# Variants of a minibinder against a Paraburkholderia aminopeptidase P family protein

Target, an aminopeptidase P family protein from Paraburkholderia: MEAAAKQAVGSKYVLESMKYAQRRTWDVVEQLAQRVQPGMLESEATAECKNVLNELGMDRIWHPVLVRFGENTLKTFKQRSDGDPRLKDDDIFFVDLGVVWDQHEGDAGATFVVGHDAEMKACADAAKTVFDEVEHHWRSTRAGGKALYDFAAERAAALGWRLNLDIKGHRVSDFPHAIYKAGNLGDFAECPDAGLWILEIQLAHPTRPFGSFYEDLLV

Starting binder: SLKASEEEIEKMNLNKLLKFYSEIITEAYETATPSKEDTMDDVFEFWYLYGKLSEREQERILRKAIRLYVIEGKKAQDVVMEMKEEIKEILQ

Computed backbone of the complex, before any changes:
Amino acid sequence: MEAAAKQAVGSKYVLESMKYAQRRTWDVVEQLAQRVQPGMLESEATAECKNVLNELGMDRIWHPVLVRFGENTLKTFKQRSDGDPRLKDDDIFFVDLGVVWDQHEGDAGATFVVGHDAEMKACADAAKTVFDEVEHHWRSTRAGGKALYDFAAERAAALGWRLNLDIKGHRVSDFPHAIYKAGNLGDFAECPDAGLWILEIQLAHPTRPFGSFYEDLLV
Amino acid sequence: SLKASEEEIEKMNLNKLLKFYSEIITEAYETATPSKEDTMDDVFEFWYLYGKLSEREQERILRKAIRLYVIEGKKAQDVVMEMKEEIKEILQ
């Protein structure tokens, strides 16, 4: 598939609507993070996310709501959680939401820590830090998608974390277009255009059974 | 479980059809066997192919999907797979 075809959009695509959909999706992530507390089951936090989505008036989801606690922070969107863990007093979780607003696909995710585990806090912070450094690298060098993920892996390793390269970003657009056949951002040979790609960062602790996730629209 | 009569399904506009089908999609993902990964791929491929249809074709596919689930009692996962394959035949 030619590079131009991998960056195609549907007839309804409007960049400002993409930004709006992304902002509304972040609003849900942020509200959910405020409601998730120690003692909740992963399934209860997932159900609460649906409540927030309905309260904010989403059009629909375009991928399942993902809430991952503790060891399940090592899972990807293609994997099922192990069990239904309760969030511990010192614990880590992430949220990953794909939501349609104004006929456009938002996709946002972030990692949060409860309690005082310093390594969990560092892991969550590192996902955002690596994301920001890769985003800056993209803007300043016009690097291609593959080069962005090579850079992400180097930065993650320098900070002491393993980057999960099974997660390499993907397309978003006006709903329901173009995300399945365009392939991963990390396999894209060209510099990704703004408003079309989700940069995804998933880290793992080198020895402990937890990780972190952060994603946002490259704009 | 989601419920609707034949008459209700026929009267749904596109937005209602999409909302109803999105609930079927959610159930397909949550109840998937043997593999959640395969169901995710089927759902994403469905949306990709669905996006190539005319609006009239989209409405027909969504109504048929809802009838298969509500009236015929098919599992959500099977509905997604059948509708994906039917769209492929239309686009041929």
């Amino acid at each position: 598939m030619e590079a131009a075809a991998k960056q195609a959009v549907g007839s309804k695509y409007v960049l400002e609507s993409m930004k709006y959909a992304q902002r509304r999706t972040w609003d849900v992530v942020e509200q959910l993070a405020q409601r998730v507390q120690p003692g909740m089951l992963e399934s209860e936090a997932t159900a609460e996310c649906k409540n927030v989505l309905n309260e904010l008036g989403m059009d629909r989801i375009w991928h399942p709501v993902l809430v991952r606690f503790g060891e399940n922070t090592l899972k990807t969107f293609k994997q099922r959680s192990d069990g239904d863990p309760r969030l511990k007093d010192d614990d880590i979780f992430f949220v990953d939401l794909g939501v349609v607003w104004d006929q456009h696909e938002g996709d946002a995710g972030a990692t949060f820590v409860v309690g005082h585990d310093a390594e969990m806090k560092a892991c969550a912070d590192a996902a955002k830090t690596v994301f920001d450094e890769v985003e800056h690298h993209w803007r300043s060098t016009r690097a291609g998608g593959k080069a962005l993920y090579d850079f992400a892996a180097e930065r993650a390793a320098a900070l002491g974390w393993r980057l999960n390269l099974d997660i390499k970003g993907h397309r978003v657009s006006d709903f329901p277009h173009a995300i399945y056949k365009a392939g991963n951002l990390g396999d894209f040979a060209e510099c990704p255009d703004a408003g079309l790609w989700i940069l995804e960062i998933q880290l793992a602790h080198p020895t402990r059974p937890f990780g972190s996730f952060y994603e946002d629209l490259l704009v | 479980s989601l419920k609707a009569s034949e008459e209700e399904i026929e009267k749904m506009n596109l937005n209602k059809l999409l909302k109803f089908y999105s609930e079927i999609i959610t159930e397909a993902y949550e109840t998937a066997t043997p593999s959640k990964e395969d169901t995710m791929d089927d759902v994403f491929e469905f949306w990709y192919l669905y996006g190539k249809l005319s609006e009239r074709e989209q409405e027909r596919i969504l109504r048929k999907a809802i009838r298969l689930y509500v009236i015929e009692g098919k599992k959500a996962q099977d509905v997604v797979m059948e509708m994906k394959e039917e769209i492929k035949e239309i686009l041929q």

Nothing was measured in a lab: every structure and outcome below was a computational prediction.

## 1. E45I

Binder E45, in helix 3, rested against target Y180. The predicted consequence of E45I for complex formation was a large loss. The variant could not be placed reliably on the target, which suggested that a hydrophobic side chain was a poor substitute for glutamate here. The starting design remained the current lead.

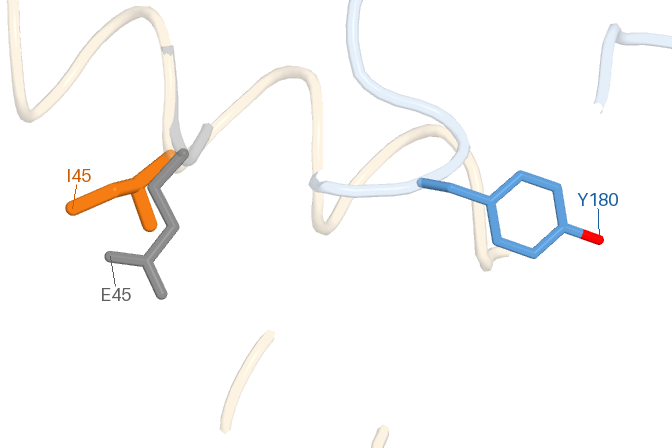
E45I beside target Y180, with the old side chain in gray, the new one in orange and target residues in blue. Each close-up shows one of several predicted models, with close polar atoms joined by dashes; a bond that most other predictions lack is treated as absent in the text.

## 2. F44V and E45S

In binder helix 3, F44 lay against target W62 and Y180, and E45 against Y180. With F44V and E45S, predicted binding weakened. V44 kept only target Y180, S45 merely grazed it, and binder Y50 lost target P176. The smaller side chains probably covered this aromatic patch less well, though neither replacement could be blamed alone.

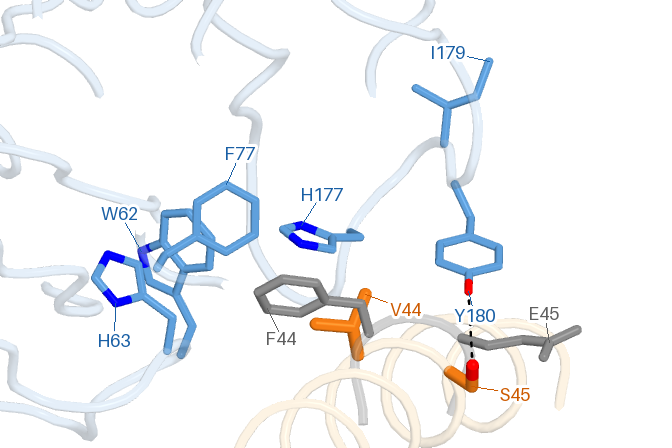
F44V and E45S among target residues including W62, F77 and Y180.

## 3. S22A and E45R

Binder S22, in helix 2, brushed target R60 and I61, while binder E45 met target Y180. Modelled binding went down with S22A and E45R. No dependable bound structure emerged. Charge reversal at position 45 was a plausible cause, but its effect was not separated from that of S22A.

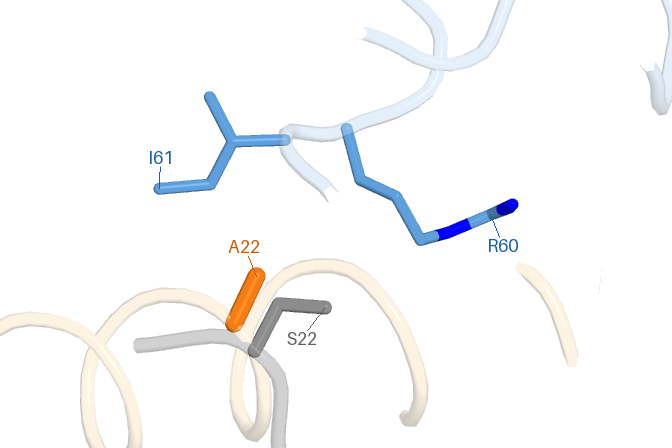
S22A beside target R60 and I61.

## 4. K52Q

Binder K52, in helix 3, had no consistent contact with the target. The model estimated that K52Q boosted binding, and this variant became the current lead. Q52 found no regular partner either, so the contacts did not explain why removing this positive charge helped.

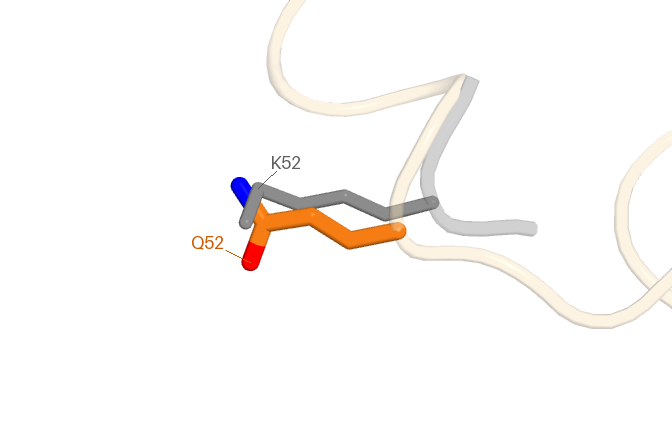
K52Q, with no target residue near enough to draw.

## 5. W47R

Binder W47, in helix 3, sat against F175 and P176 in a target loop. W47R seemed to diminish predicted affinity sharply. The model no longer settled on a bound arrangement. A flexible, charged arginine probably could not stand in for the broad indole ring on this nonpolar surface.

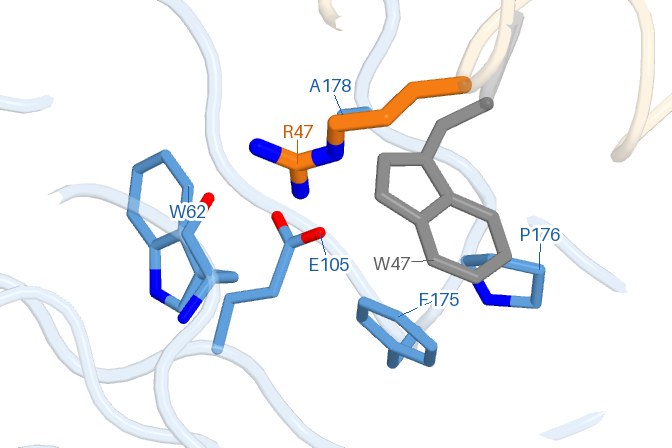
W47R, overlaid on the earlier design's pose, with target residues including W62, F175 and P176.

## 6. E45W

This replacement put a large aromatic side chain in place of binder E45, next to target Y180. By the prediction, E45W probably impaired binding severely. The binder's placement became uncertain. As with isoleucine, extra nonpolar surface apparently did not make up for losing the carboxylate.

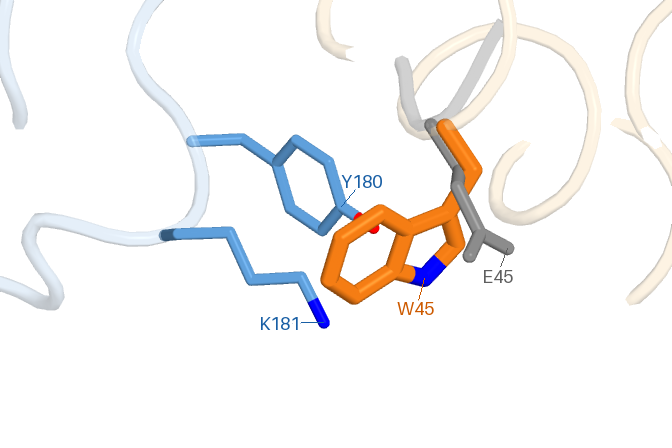
E45W, overlaid on the earlier design's pose, beside target Y180 and K181.

## 7. M40W

Binder M40, in helix 3, nestled against target P64 and F77. For computed complex formation, M40W made essentially no difference. W40 kept both partners, added target H63 and L66, and hydrogen-bonded to the F77 backbone. Binder E37, however, lost its packing and salt bridge with target K78, while binder K36 moved away from the like-charged target R68. Gains and losses may have cancelled, and the current lead kept methionine.

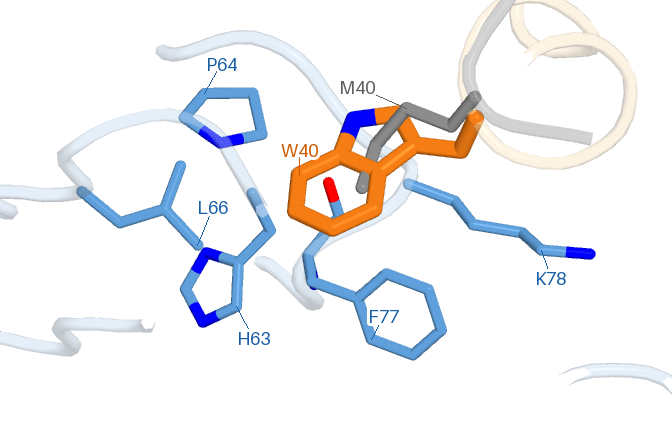
M40W among target H63, P64, L66, F77 and K78.

## 8. T26E and D78E

Binder T26, in helix 2, only skimmed target K50 and I61, and binder D78, in helix 5, had no lasting contact. With T26E and D78E, predicted binding improved, and both joined K52Q in the current lead. E26 formed a salt bridge with target K50, whereas E78 stayed unengaged. Binder K36 also gained a hydrogen bond to the target F77 backbone, and binder M40 reached target K78. The new charge pair was the likeliest explanation, although neither replacement was tested alone.

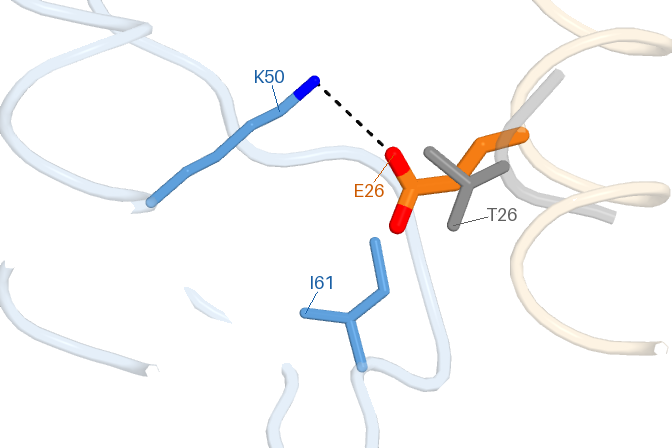
T26E beside target K50 and I61.

## 9. E30D

Binder E30, in helix 2, also formed a salt bridge with target K50. Expected binding stayed put with E30D, which was not retained. The shorter aspartate lost the bridge, perhaps at little cost because binder E26 already paired with that lysine.

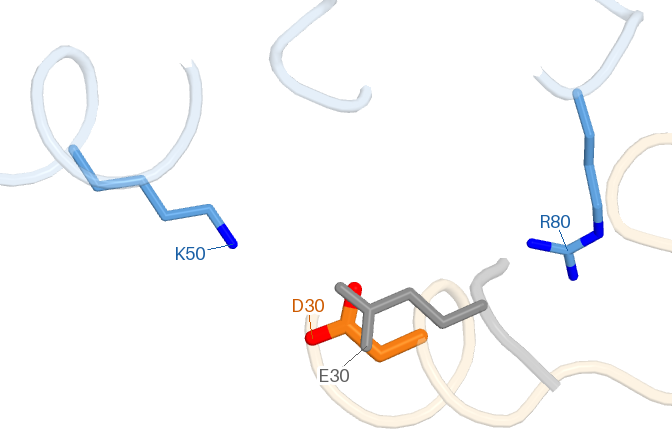
E30D with target K50 and R80.

## 10. K19R

Binder K19, in helix 2, lightly touched target M58 and D59. The model estimated that K19R did not appreciably change binding. Arginine offered the same charge and the same glancing contacts, which likely accounted for the result. The current lead kept lysine.

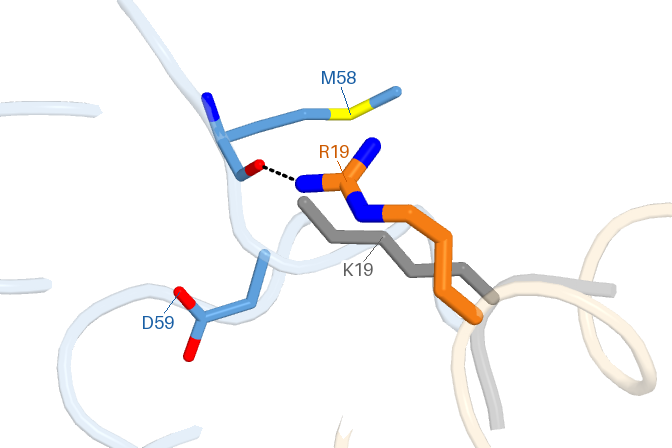
K19R beside target M58 and D59.

## 11. Y29K

Binder Y29, in helix 2, pressed against target P64 and made a backbone hydrogen bond with target R80. Y29K appeared to diminish computed affinity greatly. No reliable complex was obtained. Aromatic rings pack well against proline, and lysine probably gave up that fit while adding positive charge near target R80.

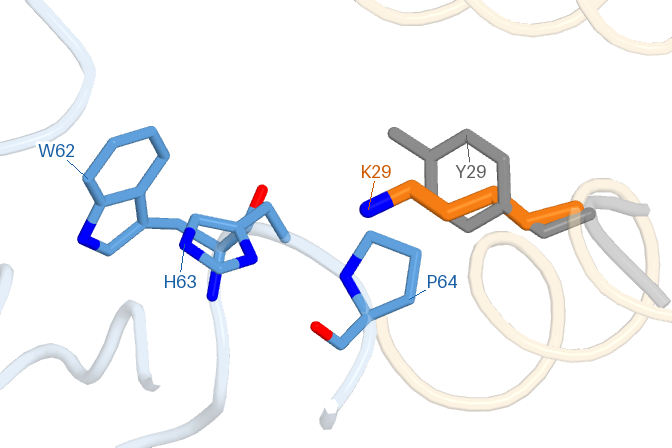
Y29K, overlaid on the earlier design's pose, with target W62, H63 and P64.

## 12. E37D

Binder E37, in the loop before helix 3, lay along target K78 and formed a salt bridge with it. E37D probably made no difference to modelled binding and was not carried forward. D37 lost hold of the target, binder K36 left target F77 and R68, and binder M40 left target K78. New packing may have compensated: binder P34 met target R80, and binder F44 met target W62 and H63.

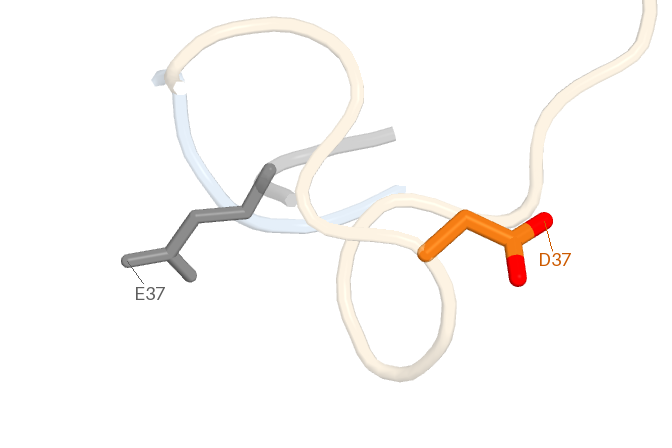
E37D, with the old binder overlaid on the new pose and no target residue near enough to draw.

## 13. Y29L and E37R

Binder Y29 contacted target P64 and R80, and binder E37 paired with target K78. The predicted consequence of Y29L and E37R for complex formation was a large loss. L29 preserved the P64 contact and the backbone hydrogen bond, R37 set its positive charge against target K78, and binder M40 lost that lysine. Charge repulsion, the missing aromatic ring, or both could have been responsible.

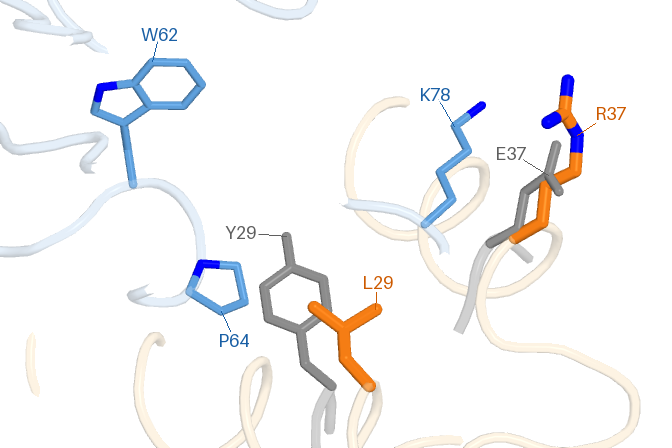
Y29L and E37R with target W62, P64 and K78.

## 14. D41G and E45Q

In binder helix 3, D41 grazed target K78 and Y180, and E45 leaned on Y180. With D41G and E45Q, predicted binding weakened greatly. Neither new residue held a contact, binder K36 lost its hydrogen bond to target F77, and binder M40 lost target K78. Removing two negative charges near target lysines may have hurt, and glycine may also have loosened the helix.

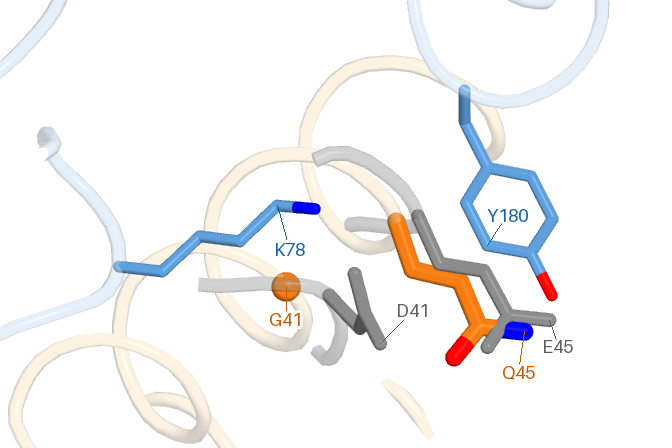
D41G and E45Q with target K78 and Y180.

## 15. D38V

Binder D38, in the loop before helix 3, had no stable target partner. Modelled binding went up markedly with D38V, and this variant became the current lead. V38 made a backbone hydrogen bond with target R80, which also gained packing from binder Y29 and a salt bridge from binder E37. Binder E26 added packing against target K50, while binder E37 stopped packing against target K78 and binder K36 left target F77 and R68. Since a valine side chain cannot hydrogen-bond, the benefit probably came from the loop settling differently around R80.

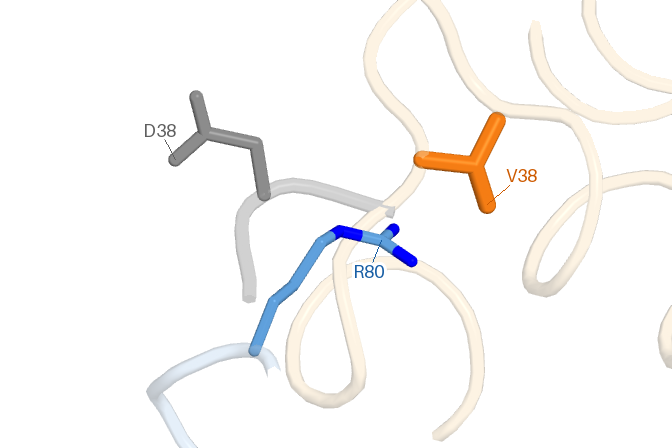
D38V beside target R80, with the old binder overlaid on the new pose.

## 16. E30W

Binder E30 still formed its salt bridge with target K50. The model estimated that E30W left binding about the same, and glutamate was retained. W30 only brushed target T46, K50, P64 and V65. Together with E30D, this suggested a tolerant edge position whose salt bridge was dispensable.

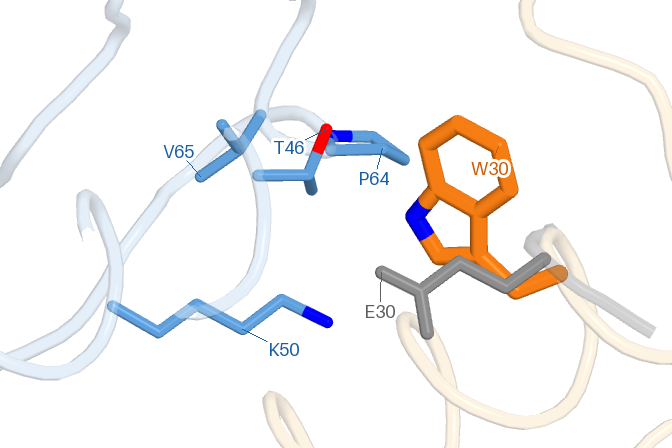
E30W with target T46, K50, P64 and V65.

## 17. T39E

Binder T39, in the loop before helix 3, made faint contact with target R80. T39E seemed to leave predicted affinity intact and was not adopted. E39 formed a salt bridge with R80, which may have added little because binder Y29, E37 and V38 already engaged that arginine.

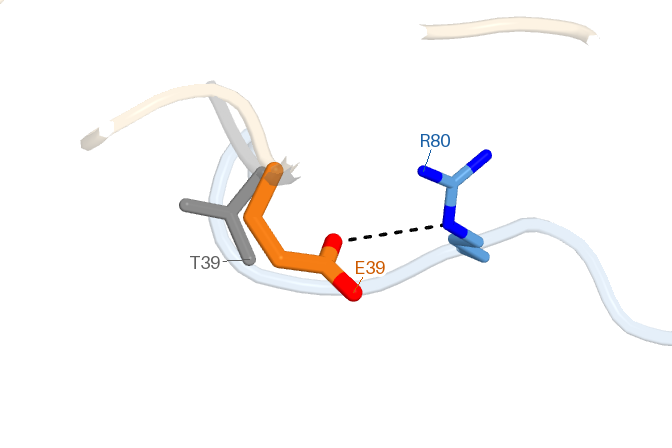
T39E beside target R80.

## The final design and what the predictions favored

The best design was variant 15, which carried T26E, D38V, K52Q and D78E. Its predicted binding was far better than that of the starting binder, and its interface was modelled with confidence.

Final binder: SLKASEEEIEKMNLNKLLKFYSEIIEEAYETATPSKEVTMDDVFEFWYLYGQLSEREQERILRKAIRLYVIEGKKAQEVVMEMKEEIKEILQ

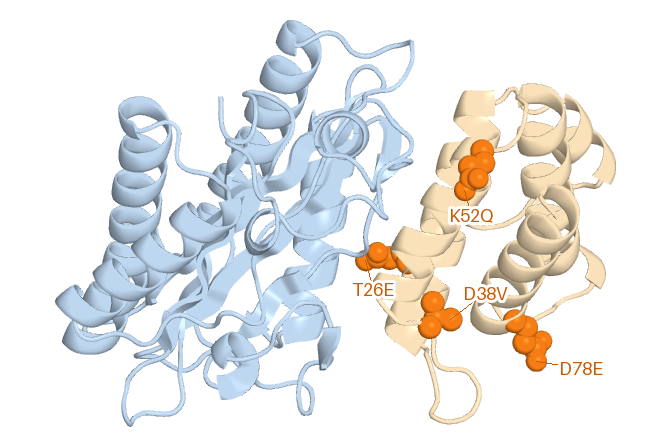
The whole final complex, with the target in pale blue, the binder in pale orange and side chains that differ from the start as orange spheres.

The predictions favored large nonpolar or aromatic side chains at the center of the interface. Binder Y29, M40 and V43 gathered around target P64, and binder F44 covered target W62, H63 and F77. Binder W47 lay against target F175 and hydrogen-bonded to the target W62 backbone. Position 40 accepted methionine or tryptophan, whereas a positive side chain at 29 or 47 was strongly disfavored. Smaller aliphatic residues at 29 and 44 also fared poorly, though only paired replacements tested them.

Around that center, the predictions favored acidic residues facing the target's basic ones: binder E26 toward target K50, and binder E37 toward target K78 or R80. Glutamate was also preferred at binder position 45, where every variant that removed it did worse, even though it was not among the final interface contacts. Acidity was not useful everywhere, since salt bridges from binder positions 30 and 39 made little difference. At binder position 38, valine was much preferred to aspartate, probably because it helped the loop engage target R80.